Client: A tyrosine stands out at one end of a helical patch of leucines, phenylalanine and glutamates. That patch is the site on my target, an accessory factor UbiK family protein from Cyanobacteriota.

The target sequence is: MTSPTDTATPQVSIEEITELITEFEKYRERLMRETLDAAKKAKMSKKETMARLEPELAQIEAALTQLRAQLATLVPETAADAS

The starting minibinder, of 85 residues, is: SLRRRREERETRRAIRAANNAIRIMRTSPDATLVRLAFDMMMVLAAEIPDPRIRREVERRLEEAHAEGMVRLRRKAAATGEPPPQ

Predicted complex (target, then binder):
């Protein structure tokens, strides 16, 4: 069923995509910081730790790229400074 | 009292983020995005201090992820595409 103003989108809204992008960015930074901190406390190799993180970081970057592309398709060019 | 209020605010933010991710998992056509949203939110949910709230958020995330993957597997089968992981 469709809502009168939302087009009953099966897809996410601009606000939801924007908030999720922010959460992915925070997650990436937190993941890197916490994993390196834990490796340091356990005296594990930083290089090995980064190598284990690299695949997950790459997937997060891919998700961010997809979300930013989706956001760009939803945002009209004249709404660049939308509140 | 201030520390408790900060923890409550952070818990509410985590719940809001989980709700957004749940909508993504239920509606997105992109299986990779569904998986990543699930993985991210399970890690963030594990940080919720109240174990009752944490487990309920984890349960909701697991439910939404499972429903999203069923939907995407059915879509892939209907279109002849490879099934998502």
């Amino acid at each position: 069923m469709t809502s009168p103003t939302d087009t009953a989108t099966p897809q996410v809204s601009i606000e939801e995509i924007t908030e999720l992008i922010t959460e992915f960015e925070k997650y990436r930074e937190r993941l890197m910081r916490e994993t390196l901190d834990a490796a340091k406390k356990a005296k594990m190799s930083k290089k090995e730790t980064m190598a284990r993180l690299e695949p997950e970081l790459a997937q997060i970057e891919a998700a961010l790229t997809q979300l930013r592309a989706q956001l760009a398709t939803l945002v009209p060019e004249t709404a660049a400074d939308a509140s | 009292s201030l520390r408790r209020r900060r923890e409550e605010r952070e818990t509410r933010r985590a719940i809001r983020a989980a709700n957004n991710a749940i909508r993504i998992m239920r509606t997105s056509p992109d299986a990779t995005l569904v998986r990543l949203a699930f993985d991210m939110m399970m890690v963030l949910a594990a940080e919720i201090p109240d174990p009752r709230i944490r487990r309920e958020v984890e349960r909701r995330l697991e439910e939404a992820h499972a429903e999203g993957m069923v939907r995407l597997r059915r879509k892939a089968a209907a279109t002849g595409e490879p099934p998502p992981q």

How do they meet?

Consultant: The binder's first helix lies along target E16, E19 and L20, while its second crosses target F24 and reaches that tyrosine, Y27. All the structures and binding effects we discuss are computed predictions, and none is measured. Each candidate is made from, and compared with, the best design so far, called the reference.

Client: Binder N20, in the first helix, hydrogen bonds to target E19. What does N20A do?

Consultant: It is predicted to improve binding greatly, and this candidate becomes the reference. A20 rests against target E16 and L20, and binder R13 and A17 now meet target E19. The small methyl group probably lets the helices settle together, outweighing the lost hydrogen bond.

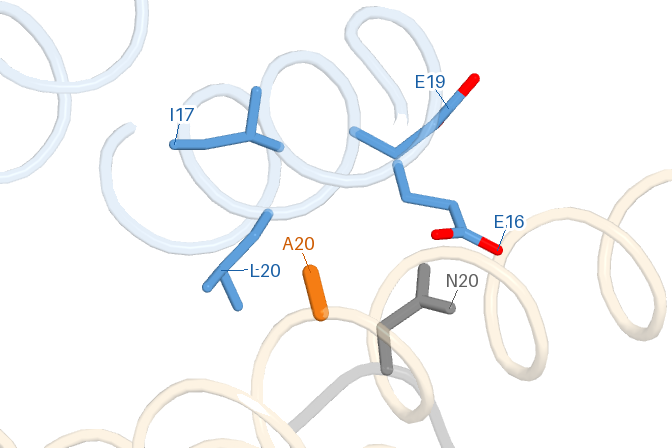
Binder N20A, with the old side chain in gray, the new one in orange, and target E16, I17, E19 and L20 in blue. Throughout, dashed lines are the polar contacts of just the one model drawn; only those that persist from model to model count as bonds in the text.

Client: Next door, binder A21 sits against target L20. What about A21L?

Consultant: That candidate is a far poorer predicted binder. The leucine still meets L20, but binder R13 and A17 lose target E19, suggesting that the extra bulk props the helix away.

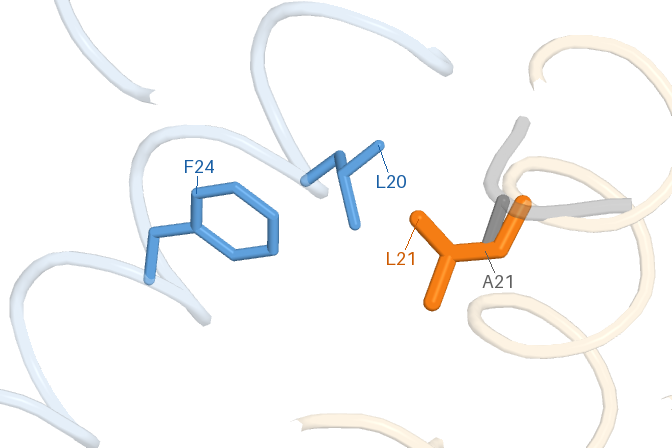
Binder A21L with target L20 and F24.

Client: In the second helix, binder L44 contacts target E23. How does L44A fare?

Consultant: The modelled interaction gets stronger, so L44A joins N20A in the reference. The alanine only grazes E23, while binder M41 now reaches it. Removing a bulky nonpolar group beside the glutamate may give this helix a more comfortable seat.

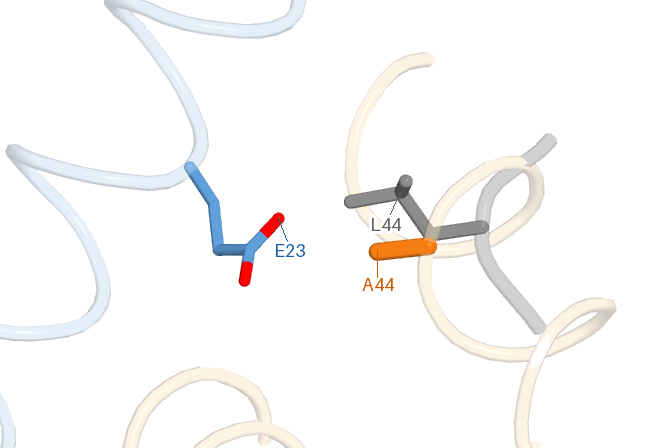
Binder L44A with target E23.

Client: Binder R26, in the first helix, has no steady partner, and L33, in the second, touches target A63 and Q66. What if R26K and L33V come together?

Consultant: The pair is far inferior by the score. V33 loses A63 and hardly reaches Q66. A shorter side chain less suited to a helix could be responsible, but the two replacements cannot be separated here.

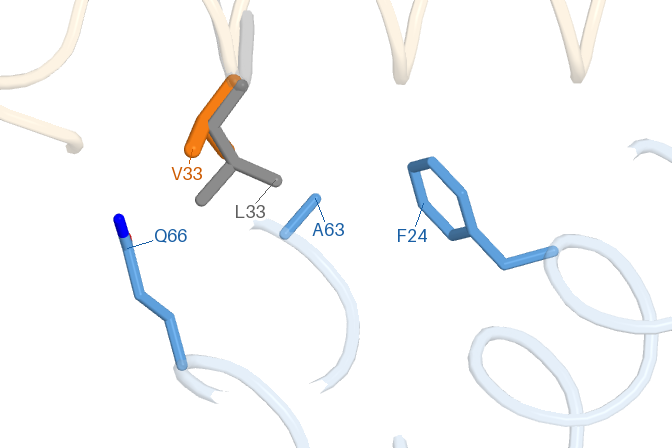
Binder L33V with target F24, A63 and Q66.

Client: Binder A17, in the first helix, lies against target E19 and L20. What happens with A17Y?

Consultant: It is predicted to impair binding severely. No reliable bound arrangement emerges, so there are no new contacts to describe. A tyrosine ring is probably too large for the space between these helices.

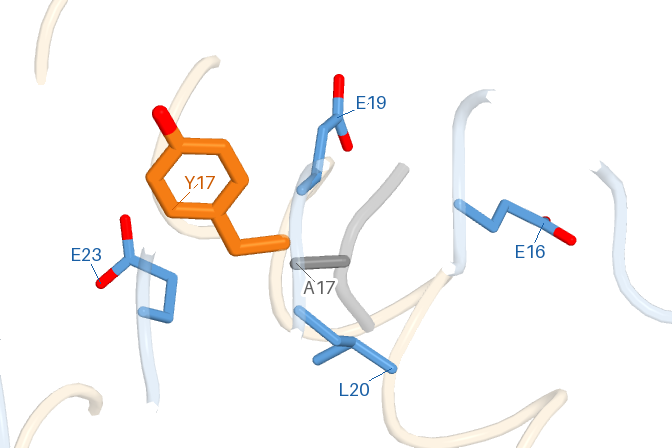
Binder A17Y with target E16, E19, L20 and E23.

Client: And A37R, where the binder's second helix just brushes target F24?

Consultant: This is predicted to be very harmful, and the binder's placement becomes uncertain. A long, charged side chain plausibly finds neither room nor a partner beside that nonpolar ring.

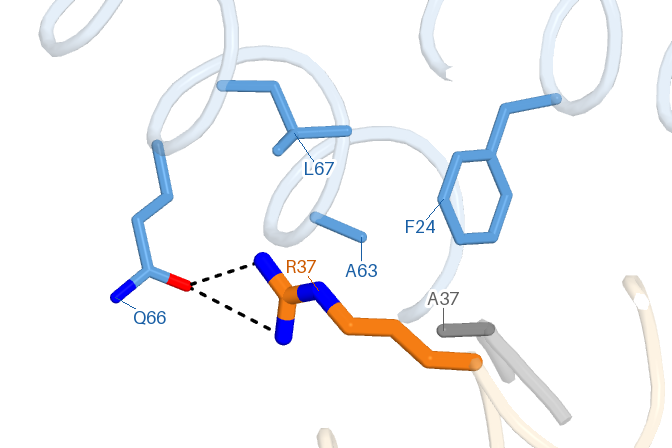
Binder A37R with target F24, A63, Q66 and L67.

Client: Its neighbor, binder L36, nestles among target F24, Q59 and I60. What does L36A give?

Consultant: The modelled interaction gets weaker. Alanine keeps only F24, and binder N19 loses its hydrogen bond to target E16. Leucine's reach seems useful for spanning the two target helices.

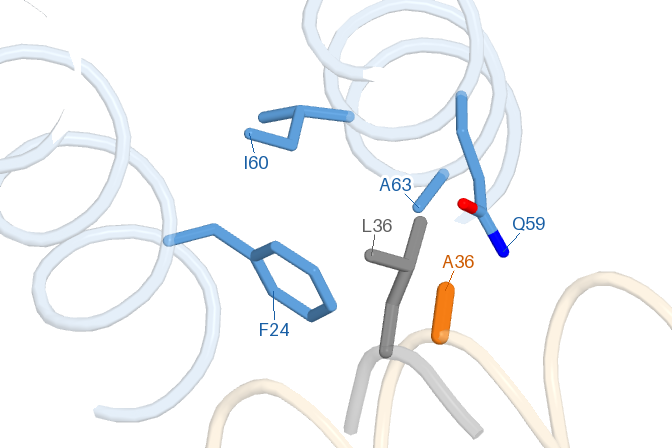
Binder L36A with target F24, Q59, I60 and A63.

Client: In this reference, binder A21 touches target L20 only lightly. How about A21G?

Consultant: It is inferior by the score. Glycine remains at the fringe of L20, and binder A17 loses its contact with that leucine. Glycine's flexibility may loosen the helix, so alanine looks like a useful compromise between size and stiffness.

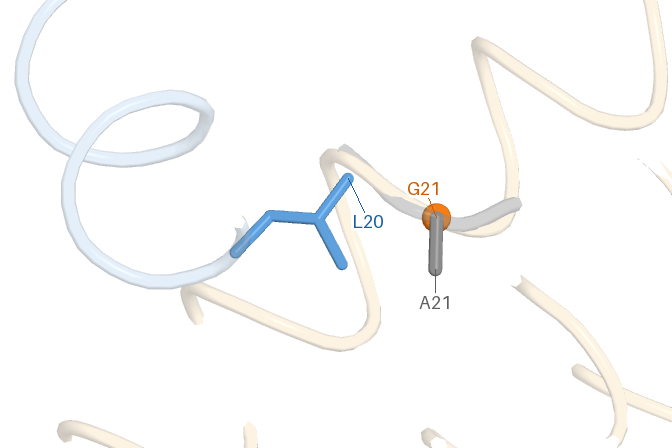
Binder A21G with target L20.

Client: Earlier in that helix, binder R13 leans on target E19. Does R13H matter?

Consultant: It is predicted to be harmless but brings no gain, so the reference keeps arginine. Histidine also meets E19, which suggests that a full positive charge is unnecessary here.

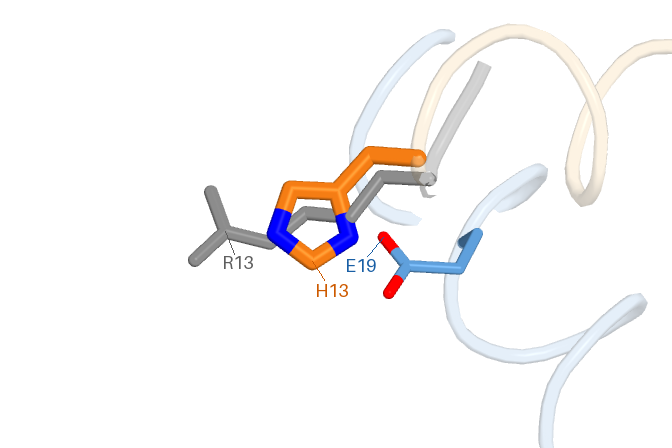
Binder R13H with target E19.

Client: A turn along, binder R16 touches target E16 and forms a salt bridge with target E19. What about R16F?

Consultant: Predicted binding is about the same, and R16 stays. The ring lies across target E15, E16 and E19, where contact with the glutamates' carbon stems may offset the lost salt bridge.

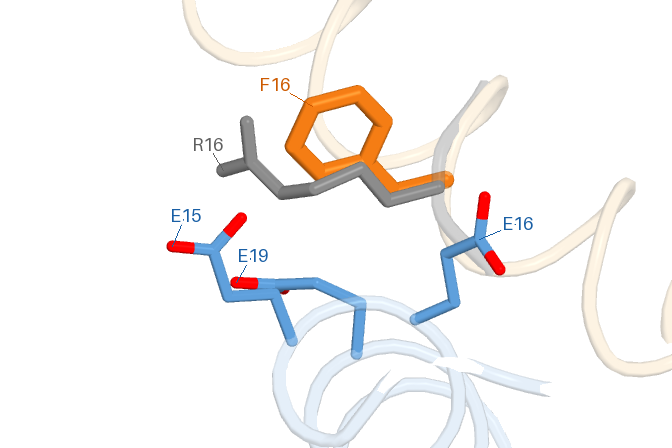
Binder R16F with target E15, E16 and E19.

Client: Binder D30, in the loop between the helices, skims target Q66. How does D30Y compare?

Consultant: It is a poorer predicted binder. Tyrosine makes fuller contact with Q66, but binder A17 no longer rests on target L20, nor binder N19 on target E16. Accommodating the ring may shift the first helix.

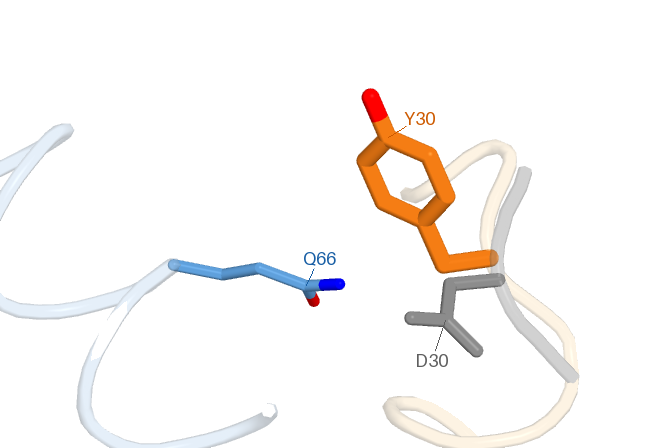
Binder D30Y with target Q66.

Client: Binder D39, in the second helix, is only just within reach of target Y27. And D39V?

Consultant: The candidate is level with the reference by the score and is not kept. Valine's contact with Y27 is equally faint, so this position probably contributes little whether charged or nonpolar.

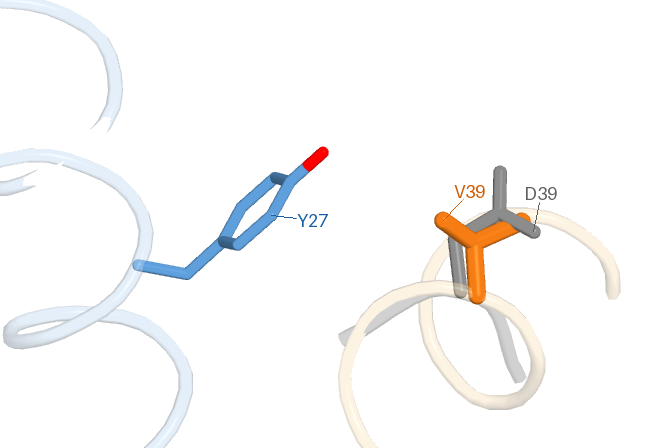
Binder D39V with target Y27.

Client: Back at binder L36, among target F24, Q59 and I60, what does L36F do?

Consultant: The modelled interaction gets much weaker. Phenylalanine retains F24 and Q59 but misses I60. Since alanine also falls short, this spot appears to prefer leucine's branched shape to either a stub or a flat ring.

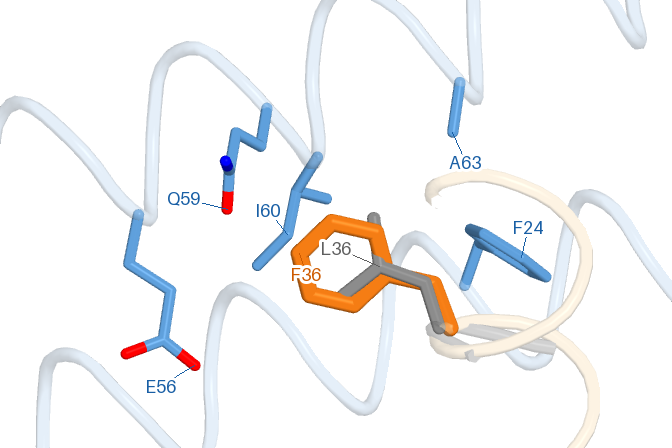
Binder L36F with target F24, E56, Q59, I60 and A63.

Client: Binder A20 now contacts target E16, I17 and L20. What is the outcome of A20I?

Consultant: It is predicted to impair binding sharply. Isoleucine keeps E16 and L20 but loses I17, and binder A17 parts from target E19 and L20. Like the original asparagine, it seems too large for such a close approach.

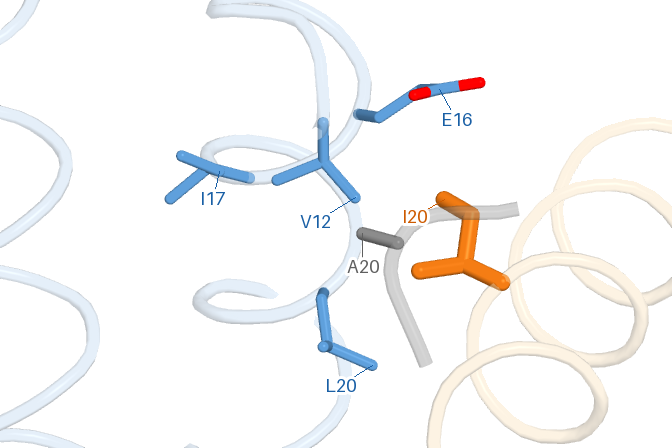
Binder A20I with target V12, E16, I17 and L20.

Client: In the same helix, binder A21 grazes target L20, and binder R23 lies along target Q11 and V12. What about A21M with R23M?

Consultant: That candidate is far inferior by the score, with no dependable docked structure. Crowding at position 21 would agree with A21L, though losing the arginine could also contribute.

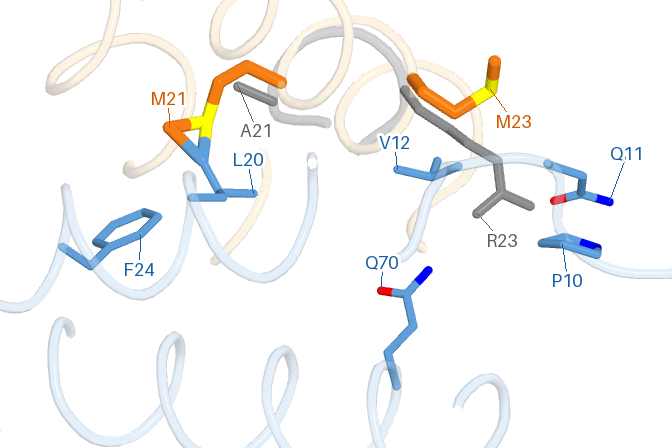
Binder R23M and A21M with target P10, Q11, V12, L20, F24 and Q70.

Client: Binder I24, also in the first helix, makes glancing contact with target L20, L67 and Q70. How does I24N fare?

Consultant: The modelled interaction is essentially unchanged, and I24 remains. Asparagine forms a hydrogen bond to Q70, which perhaps only repays the cost of taking those polar groups out of water.

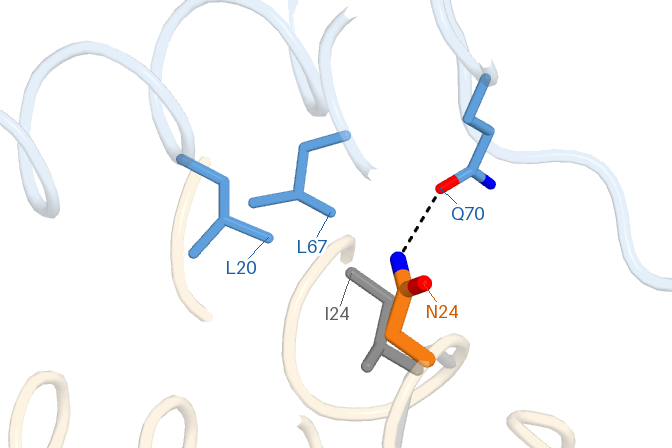
Binder I24N with target L20, L67 and Q70.

Client: In the second helix, binder M40 touches target L20, E23, F24 and Y27, and binder V43 touches target R30. What do M40V and V43W do together?

Consultant: They are predicted to be helpful, and both enter the reference. V40 gives up L20 but keeps its other partners, while W43 lies against both Y27 and R30. Tryptophan's broad ring suits aromatic and arginine neighbors, and the shorter valine may let the helix settle, but neither replacement can be credited alone.

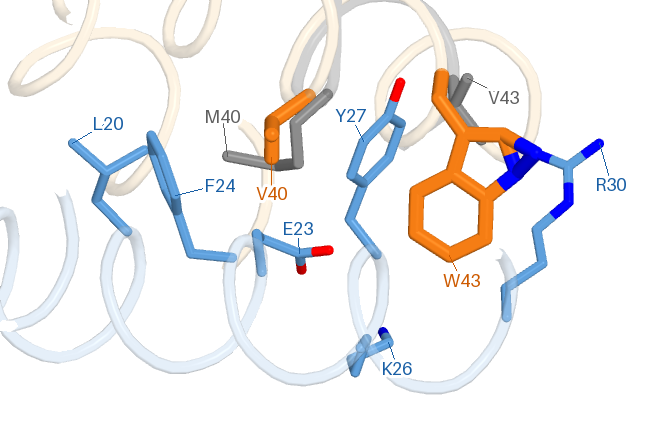
Binder M40V and V43W with target L20, E23, F24, K26, Y27 and R30.

Client: Here binder R13 meets target E19, and binder L33 meets target A63. What about R13K with L33F?

Consultant: The pair is predicted to be harmless, without an advantage, and is not carried forward. Lysine keeps E19, and phenylalanine spreads over target A63, Q66 and L67. The contacts do not explain why that wider coverage earns nothing.

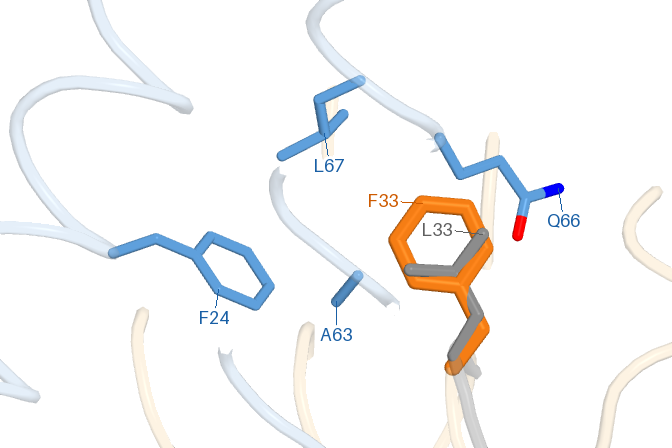
Binder L33F with target F24, A63, Q66 and L67.

Client: With binder R13 still against target E19, what does R13H do in this reference?

Consultant: Again predicted binding hardly moves, and the reference stands. Histidine keeps the E19 contact, consistent with a tolerant position at the rim.

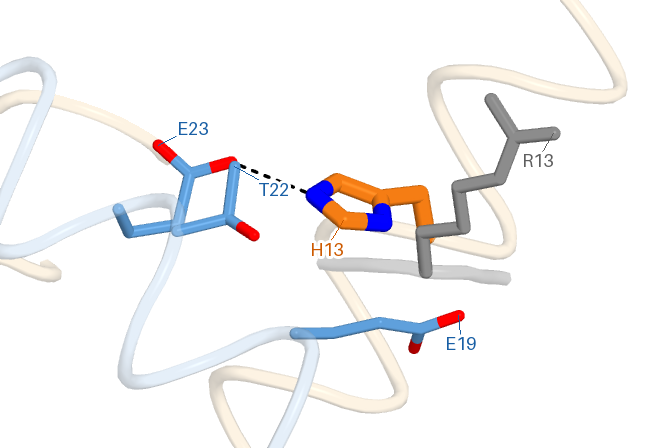
Binder R13H with target E19, T22 and E23.

Client: Which candidate ranks highest overall?

Consultant: The one carrying N20A, M40V, V43W and L44A. It is a far better predicted binder than the start, and its interface is modelled with confidence.

Its sequence is: SLRRRREERETRRAIRAANAAIRIMRTSPDATLVRLAFDVMMWAAAEIPDPRIRREVERRLEEAHAEGMVRLRRKAAATGEPPPQ

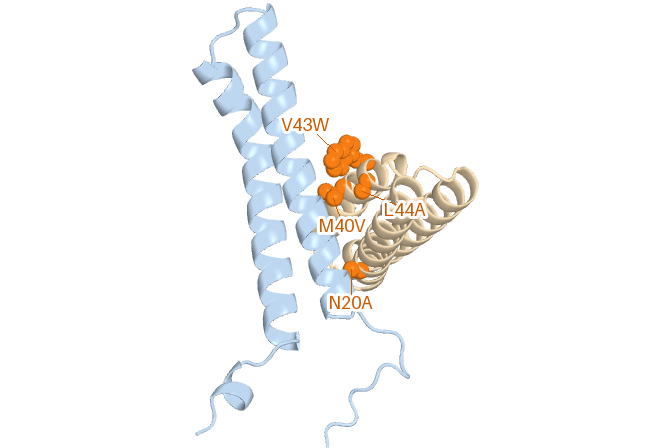
The whole final complex, with the target in pale blue, the binder in pale orange, and side chains that differ from the start as orange spheres.

Client: So what does this target want from a binder?

Consultant: The predictions favor a low, smooth face on the first helix, with binder A17, A20 and A21 gathered around target L20. Polar contacts border it: binder N19 hydrogen bonds to target E16, binder R23 to the backbone of target P10, and the binder's loop residue D30 to target Q66.

On the second helix, they favor leucine at binder position 36, spanning target F24, Q59 and I60, and a small alanine at 44 beside target E23. Binder V40 and W43 are favored as a pair around target Y27, with the tryptophan extending to target R30. Binder positions 13, 16, 24 and 39 tolerate the replacements considered, as does 33 with phenylalanine alongside R13K.

The predictions argue against bulk at binder positions 17, 20 and 21, glycine at 21, arginine at 37, tyrosine at 30, alanine or phenylalanine at 36, and R26K combined with L33V. Across these candidates, a close fit between the helices seems to matter more for predicted binding than an extra contact at the edge.